Designing a minibinder against an EVE domain-containing protein

The target is an EVE domain-containing protein from Bacteroidales.

Target sequence: MNYNWLVFANKSKCNHAKALQELGYISWRQDRVRFAIGDIVYLFMSNERCVRFKTIVTAANQERGDSAYWNGVAPKDKTFKLELLEEYTGDALSETKLFEHGFHGGRSLQHPMRNNPELFEYIQKQFK

Starting binder: NALAGLSRQQLEDGTSNSRDALALARRKVRKLRRAGKDAEADAIFAQYKQMILDMLISSFGMTPEQARALFDLVNQ

A model of the two together, with the target as the first chain:
């Protein structure tokens, strides 16, 4: 069974938005998450306080490809490759809206969204 | 029918994820064909097709026959 994930994209560490827009993918560390190939990963952007990107895991154990977008020295451990499916440009995925639909702040981040079906359904339907 | 052994959730989720991955593959293929790089376009499509089949088998618990059938349905 594949999962949907909601992860925290920390702008103070990496400009994930620029990487996704310019490269079409980002590299995600493997020591904190148990992604599988084909998992969908939504990114909550720390600076914008909203979900902005839908990605799909297309590879594991890859060399980091987004080092240029890190603030300082990027981690050198192997990574998952998260390829951009869609950028959300509306206003329905702000932190305030997410709280209305089952988001619980940090406790909702980096967990499989199957345990929070209201949040998953809300996020999923905003993407085409 | 090759899909008869799948649960409803396997079928729904496998279809949804396959459509997303295939849309990504098709965007890459279009870009390469517009650039006249047909051999590279074919290679990229084959790579993503295999990734989708592997996902359906390993992540969604399909047999190879079920995975191929679902891919063909989605790719129509």
């Amino acid at each position: 069974m594949n999962y949907n994930w909601l992860v925290f994209a920390n702008k103070s560490k990496c400009n994930h938005a620029k990487a996704l827009q310019e490269l079409g993918y980002i590299s995600w560390r493997q020591d904190r998450v148990r992604f599988a190939i084909g998992d969908i990963v939504y990114l909550f952007m720390s600076n914008e306080r909203c979900v902005r990107f839908k990605t799909i895991v297309t590879a594991a154990n890859q060399e980091r490809g987004d080092s240029a977008y890190w603030n300082g020295v990027a981690p050198k451990d192997k990574t998952f490759k998260l390829e951009l499916l869609e950028e959300y440009t509306g206003d329905a995925l702000s932190e305030t809206k997410l709280f209305e639909h089952g988001f619980h702040g940090g406790r909702s981040l980096q967990h499989p969204m199957r345990n929070n079906p209201e949040l998953f359904e809300y996020i999923q339907k905003q993407f085409k | 029918n090759a899909l008869a052994g799948l649960s409803r959730q396997q079928l729904e989720d496998g279809t949804s994820n396959s459509r997303d991955a295939l849309a990504l593959a098709r965007r890459k293929v279009r870009k390469l064909r517009r650039a006249g790089k047909d051999a590279e376009a074919d290679a990229i499509f084959a790579q993503y097709k295999q990734m989708i089949l592997d996902m359906l088998i390993s992540s969604f618990g399909m047999t190879p026959e079920q995975a191929r059938a679902l891919f063909d349905l989605v790719n129509q």

None of these binders has been made or tested; all structures and binding effects are computed predictions.

1. What do Y48N and F60Y do together in the binder's second helix? Computed binding goes down. Y48 hydrogen-bonds to target E83, whereas the shorter asparagine has no lasting contact. Position 60 rests against target N2 with either ring, so the lost bond is the likelier cause, though this variant does not separate the two mutations.

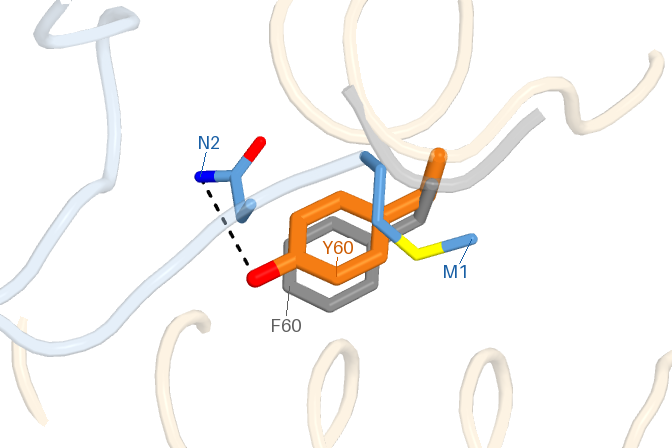
F60Y beside target M1 and N2, with the old side chain in gray, the new one in orange and target residues in blue. Here and below, any dashes link polar atoms that lie close in one sampled model; the text follows the consensus of the predictions, so the two can differ.

2. How does S59V, also in helix 2, fare? It is predicted to bind far more weakly than the start. S59 hydrogen-bonds to the backbone of target I37 and pairs its own backbone with that of target M1. The variant cannot be placed reliably on the target, perhaps because valine puts a branched, nonpolar group where a small hydroxyl was.

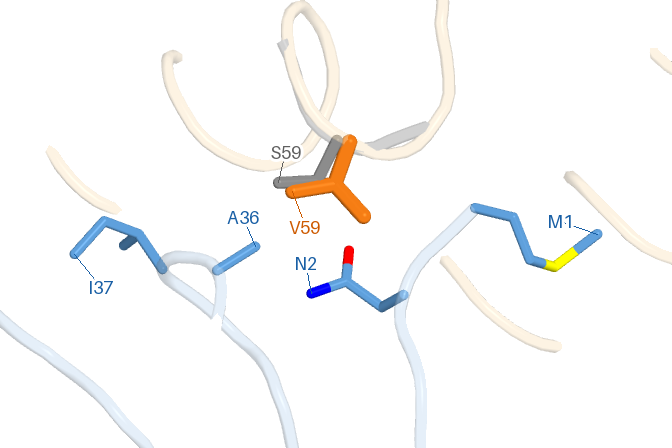
S59V, overlaid on the earlier pose, with target M1, N2, A36 and I37.

3. What about R27I in helix 1? The mutation is predicted to weaken binding. R27 only grazes target L84 and L85, yet with isoleucine the binder's placement becomes uncertain. Such light contacts do not explain the result.

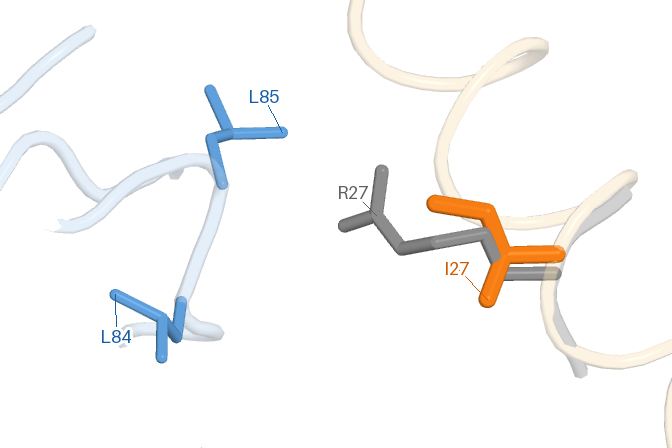
R27I near target L84 and L85.

4. What does an aromatic ring do at the same spot, as R27W? Computed binding drops steeply, and again no dependable pose emerges. Both replacements give up a flexible, charged side chain, which may matter more than its faint contact with target L84 and L85 suggests. The starting design remains the running best.

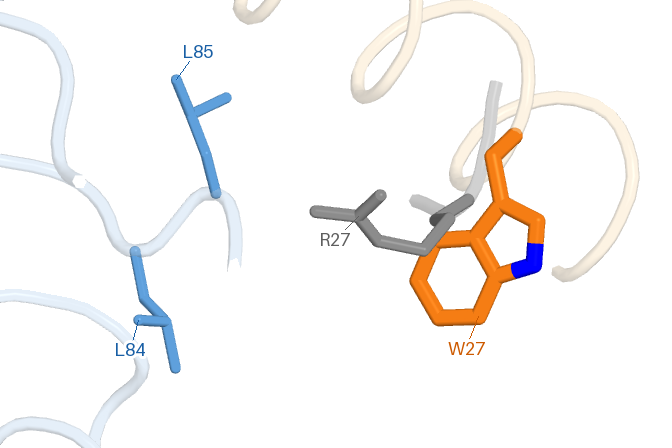
R27W, overlaid on the earlier pose, with target L84 and L85.

5. What happens when F60Y is paired with V74A in helix 3? This variant is predicted to bind more tightly and becomes the running best. Tyrosine keeps the ring against target N2, adds a hydrogen bond to it and also touches target M1, while binder M55 gains contact with N2. Position 74 has no lasting target contact before or after. A hydroxyl plausibly suits the polar asparagine, but neither mutation is tested alone.

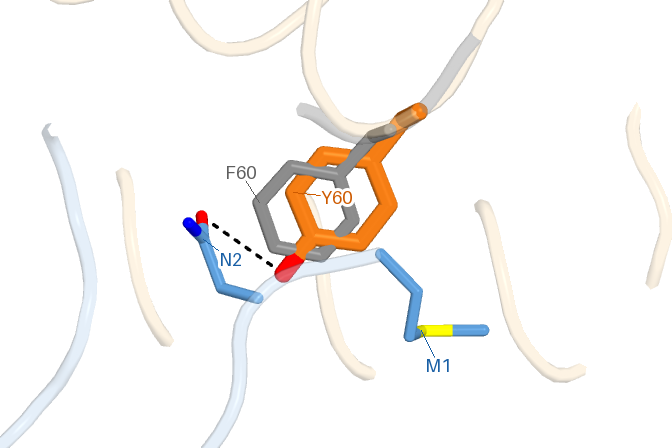
F60Y with target M1 and N2.

6. With those two mutations carried forward, what does D13A do in helix 1? Computed binding goes up, and the mutation is kept. Aspartate lies against target M1, while alanine makes no persistent contact here. No new interaction explains the gain; one possibility is that holding a charged group beside a greasy methionine carries a cost.

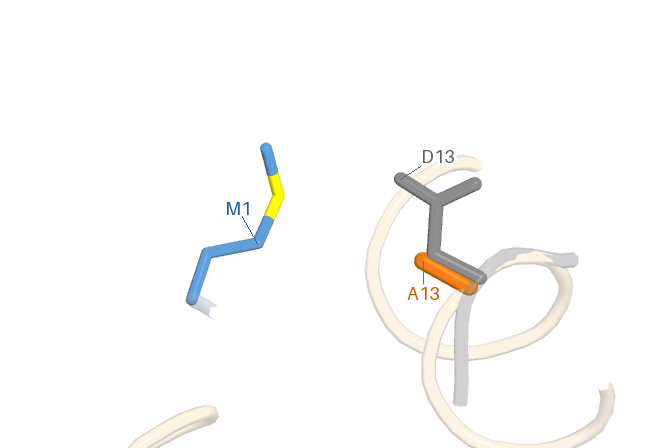
D13A next to target M1.

7. How do G14A in helix 1 and S58E in helix 2 affect the design? Together they are predicted to strengthen binding, and both join the running best. Neither position engages the target steadily, and binder Q9 even loses touch with target M1, so the contacts offer no explanation. Alanine and glutamate generally favor helices more than glycine and serine do, which might steady the binder's fold.

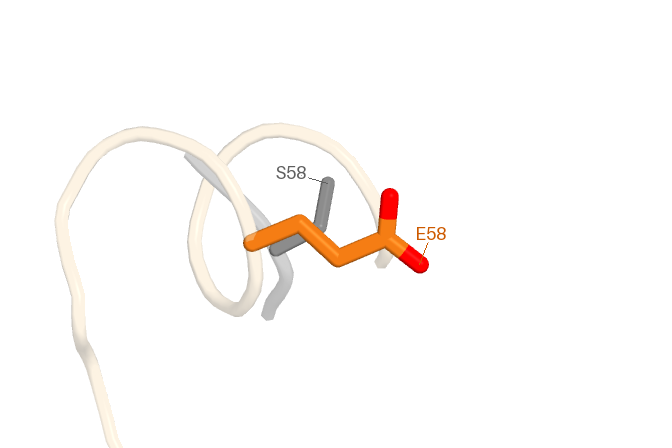
S58E, with no target residue close enough to draw.

8. What follows from L24Q in helix 1? Computed binding falls sharply. L24 sits against E83 in a target strand, and the glutamine variant finds no convincing pose. Leucine may supply a nonpolar cover for the carbon stem of that glutamate, a job for which an amide is less suited.

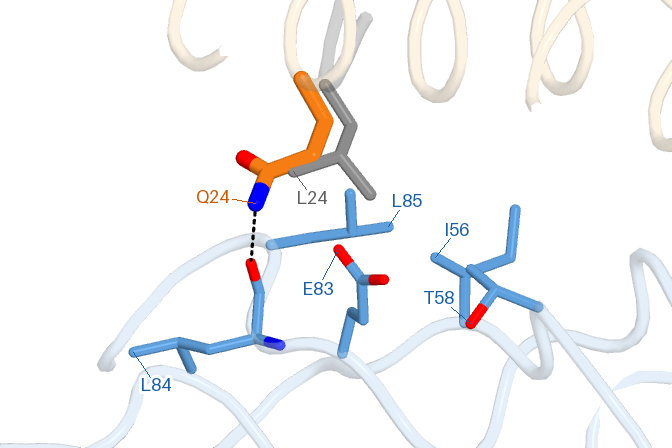
L24Q among target I56, T58, E83, L84 and L85.

9. What is the effect of N17D, earlier in that helix? It is predicted to weaken binding greatly. In the running best, N17 hydrogen-bonds to the backbone of target Y3 and G38 and leans on target I40. Aspartate has nearly the same shape, but its side chain cannot donate a hydrogen bond to a backbone carbonyl. That may be why the variant has no well-defined placement.

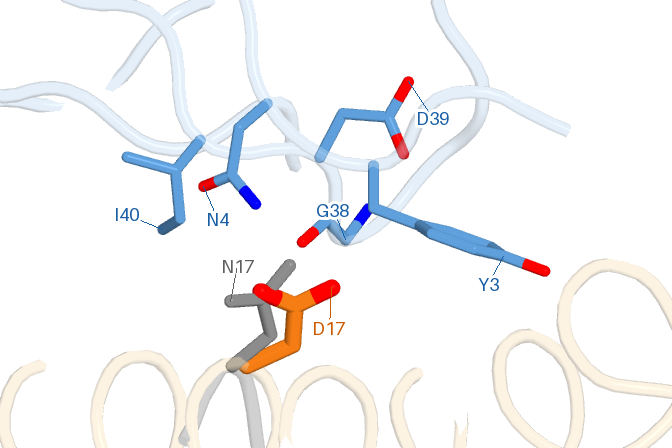
N17D, overlaid on the earlier pose, with target Y3, G38 and I40.

10. What comes of two charge changes in helix 1, A13E and D20K? The variant is predicted to bind much more weakly, and its pose shifts. D20 forms a salt bridge with target K54; lysine instead pairs with target E86 and bonds to the backbone of target K128. Position 13, which by now touches target Y3, moves to target N4 and Q124. Binder N17 and R27 lose their bonds to the backbone of target G38 and L85, respectively. The new contacts apparently fail to make up for the old arrangement, though either mutation could be responsible.

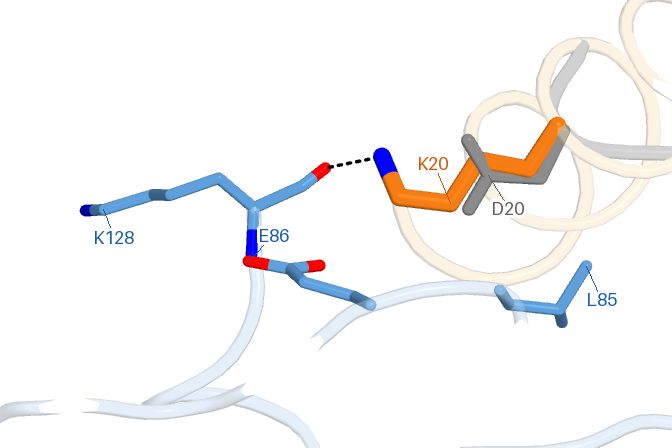
D20K with target L85, E86 and K128, the old binder overlaid on the new pose.

11. What if A13D and Y60F restore two starting residues? Computed binding goes down a long way. Both positions touch target Y3 before and after, so the contacts do not account for the drop. The direction does agree with variants 5 and 6, which contain the opposite mutations.

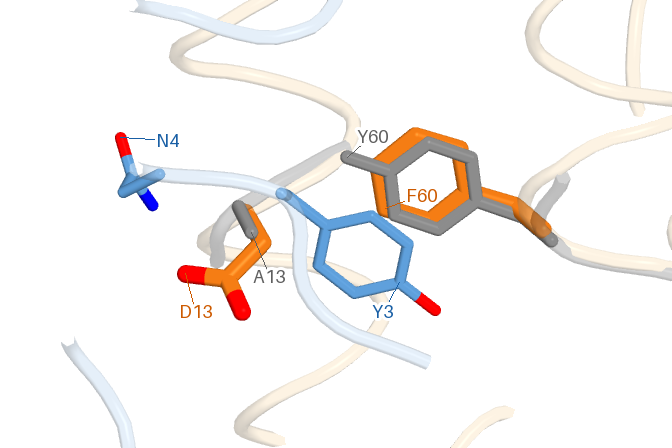
Y60F and A13D beside target Y3 and N4.

12. How does the combination of R27Y and Y60M perform? It is predicted to bind far more weakly. In the running best, R27 hydrogen-bonds to the backbone of target L84 and L85, and Y60 lies against target Y3. Neither replacement holds a contact, so both losses may contribute.

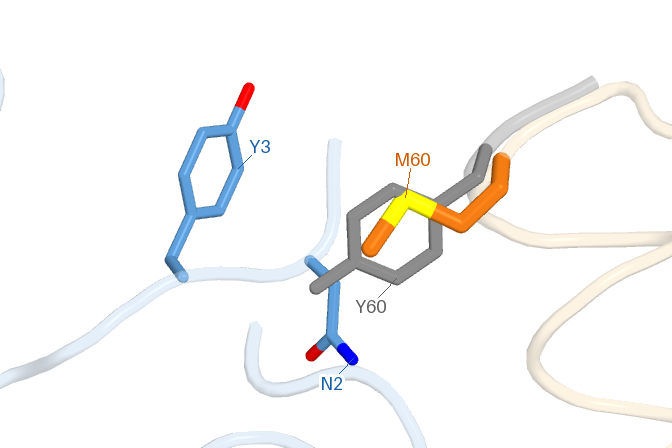
Y60M near target N2 and Y3.

13. Where does N17Y with Y60F lead? Computed binding goes down. Y17 keeps the bond to target G38 and touches target I40 and I56, but lacks the bond to target Y3. F60 only brushes target M1, and binder R27 loses its bond to target L85. Because Y60F comes along, the effect of tyrosine at 17 alone stays unknown.

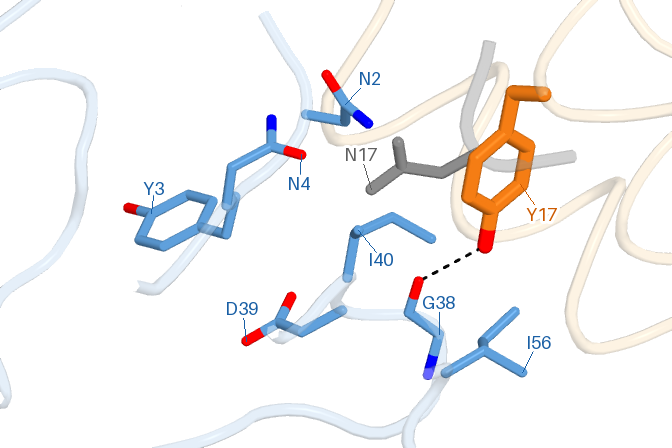
N17Y among target Y3, G38, I40 and I56.

14. What do A21V and R27F do in helix 1? They are predicted to weaken binding severely, leaving no trustworthy pose. A21 just reaches target I56, so valine could crowd that spot. Phenylalanine, meanwhile, cannot reproduce arginine's hydrogen bonds to the backbone of target L84 and L85. Either change could lie behind the result.

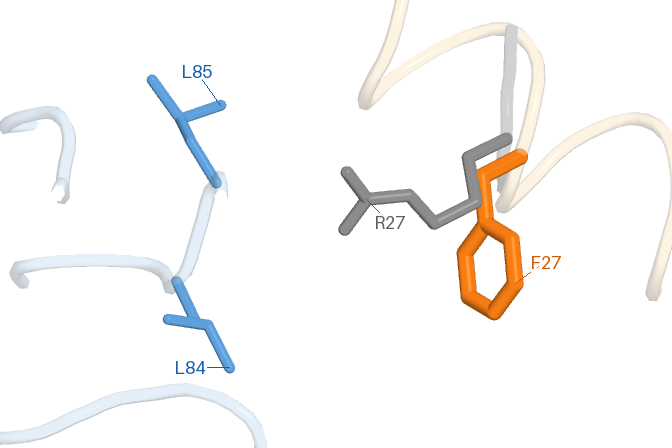
R27F beside target L84 and L85.

15. How does a nonpolar side chain behave at position 17, as N17L? Computed binding goes down markedly. Leucine touches target N2 and I40, but the bonds to the backbone of target Y3 and G38 disappear, as does the one from binder R27 to target L85. Filling the space alone seems insufficient here.

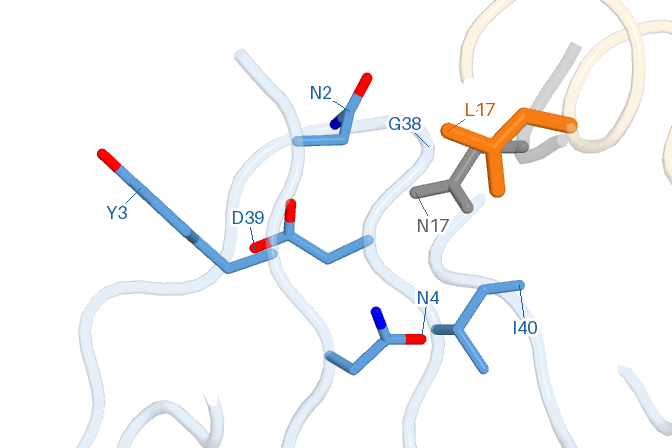
N17L with target N2, Y3, G38 and I40.

16. What about Q10R together with N17E, both in helix 1? This variant is predicted to bind much more weakly and cannot be placed with confidence. Both original amides hydrogen-bond to target Y3, and N17 also bonds to target G38. Glutamate may share aspartate's problem as an acid facing backbone carbonyls, although Q10R could contribute too.

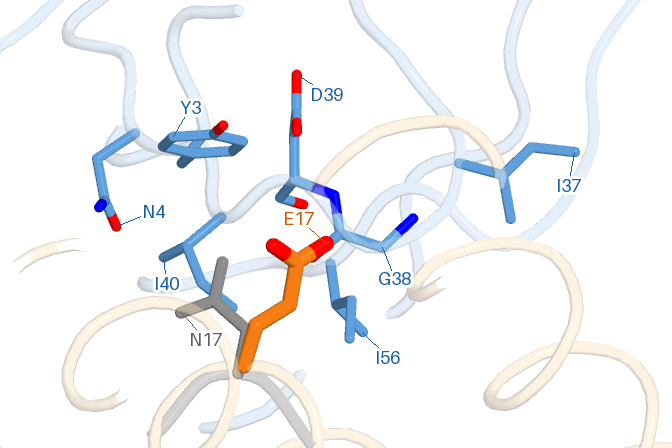
N17E, overlaid on the earlier pose, with target Y3, G38, D39 and I40.

17. What does N17H bring? Computed binding goes up, making this the running best. Histidine gives up the bond to target Y3 but keeps the one to the target's G38 backbone, while its ring nestles against target N2, G38, D39 and I40. Binder Q9 regains target M1, and binder M55 picks up target I37. A compact ring that can donate a hydrogen bond seems to suit this site, combining a polar anchor with broader packing.

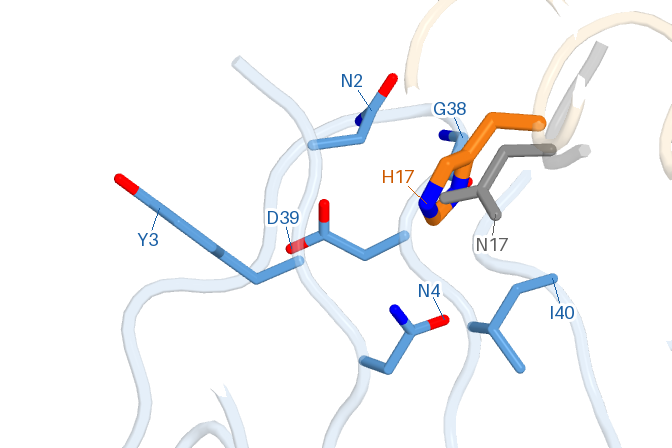
N17H among target N2, G38, D39 and I40.

18. What difference does Q9H make in helix 1? Computed binding is essentially unchanged, so the running best keeps Q9. Both side chains lie against target M1, which suggests that either can provide this contact.

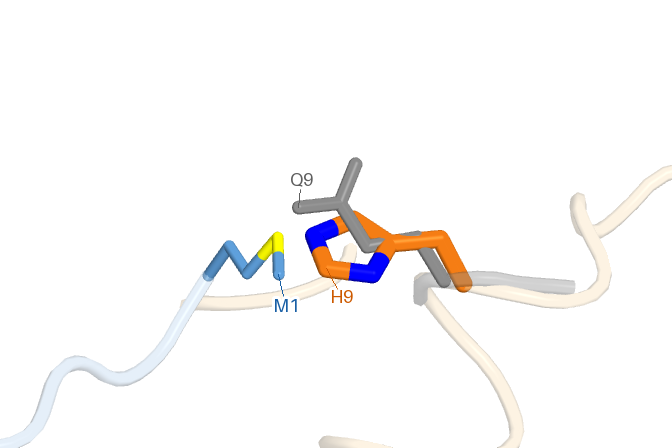
Q9H next to target M1.

The best design overall is variant 17, which carries D13A, G14A, N17H, S58E, F60Y and V74A. It is predicted to bind far more tightly than the start, and its interface is modelled with confidence.

Final binder: NALAGLSRQQLEAATSHSRDALALARRKVRKLRRAGKDAEADAIFAQYKQMILDMLIESYGMTPEQARALFDLANQ

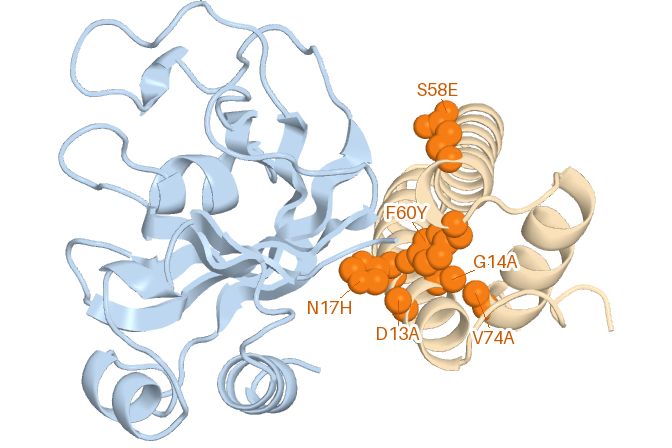
The final complex, with the target in pale blue, the binder in pale orange and side chains that differ from the start as orange spheres.

So what does this target want from a binder? Along helix 1, the predictions favor a compact hydrogen-bond donor at 17, ideally histidine, facing the backbone of target G38. They also favor a small alanine at 13, D20 paired with target K54, a nonpolar L24 against target E83, and R27 reaching the backbone of target L84 and L85. Binder K28 adds a salt bridge to target E83, though no variant probes it.

On helix 2, the predictions favor Y48 bonded to target E83, a small serine at 59 beside target M1, and tyrosine at 60 to pack against and bond with target N2. Binder M51 and M55, also unprobed, cover target I37. The evidence for positions 20, 48 and 60 comes only from paired mutations, as does that for A14, E58 and A74, which lie outside the interface.

The changes to avoid, by these predictions, are acids at binder positions 13 and 17, leucine at 17, a reversed charge at 20, glutamine at 24, nonpolar or aromatic replacements for R27, and valine at 59. Much of the modelled interface involves hydrogen bonds to the target's exposed backbone, and extra packing appears most useful when a bond of that kind is kept.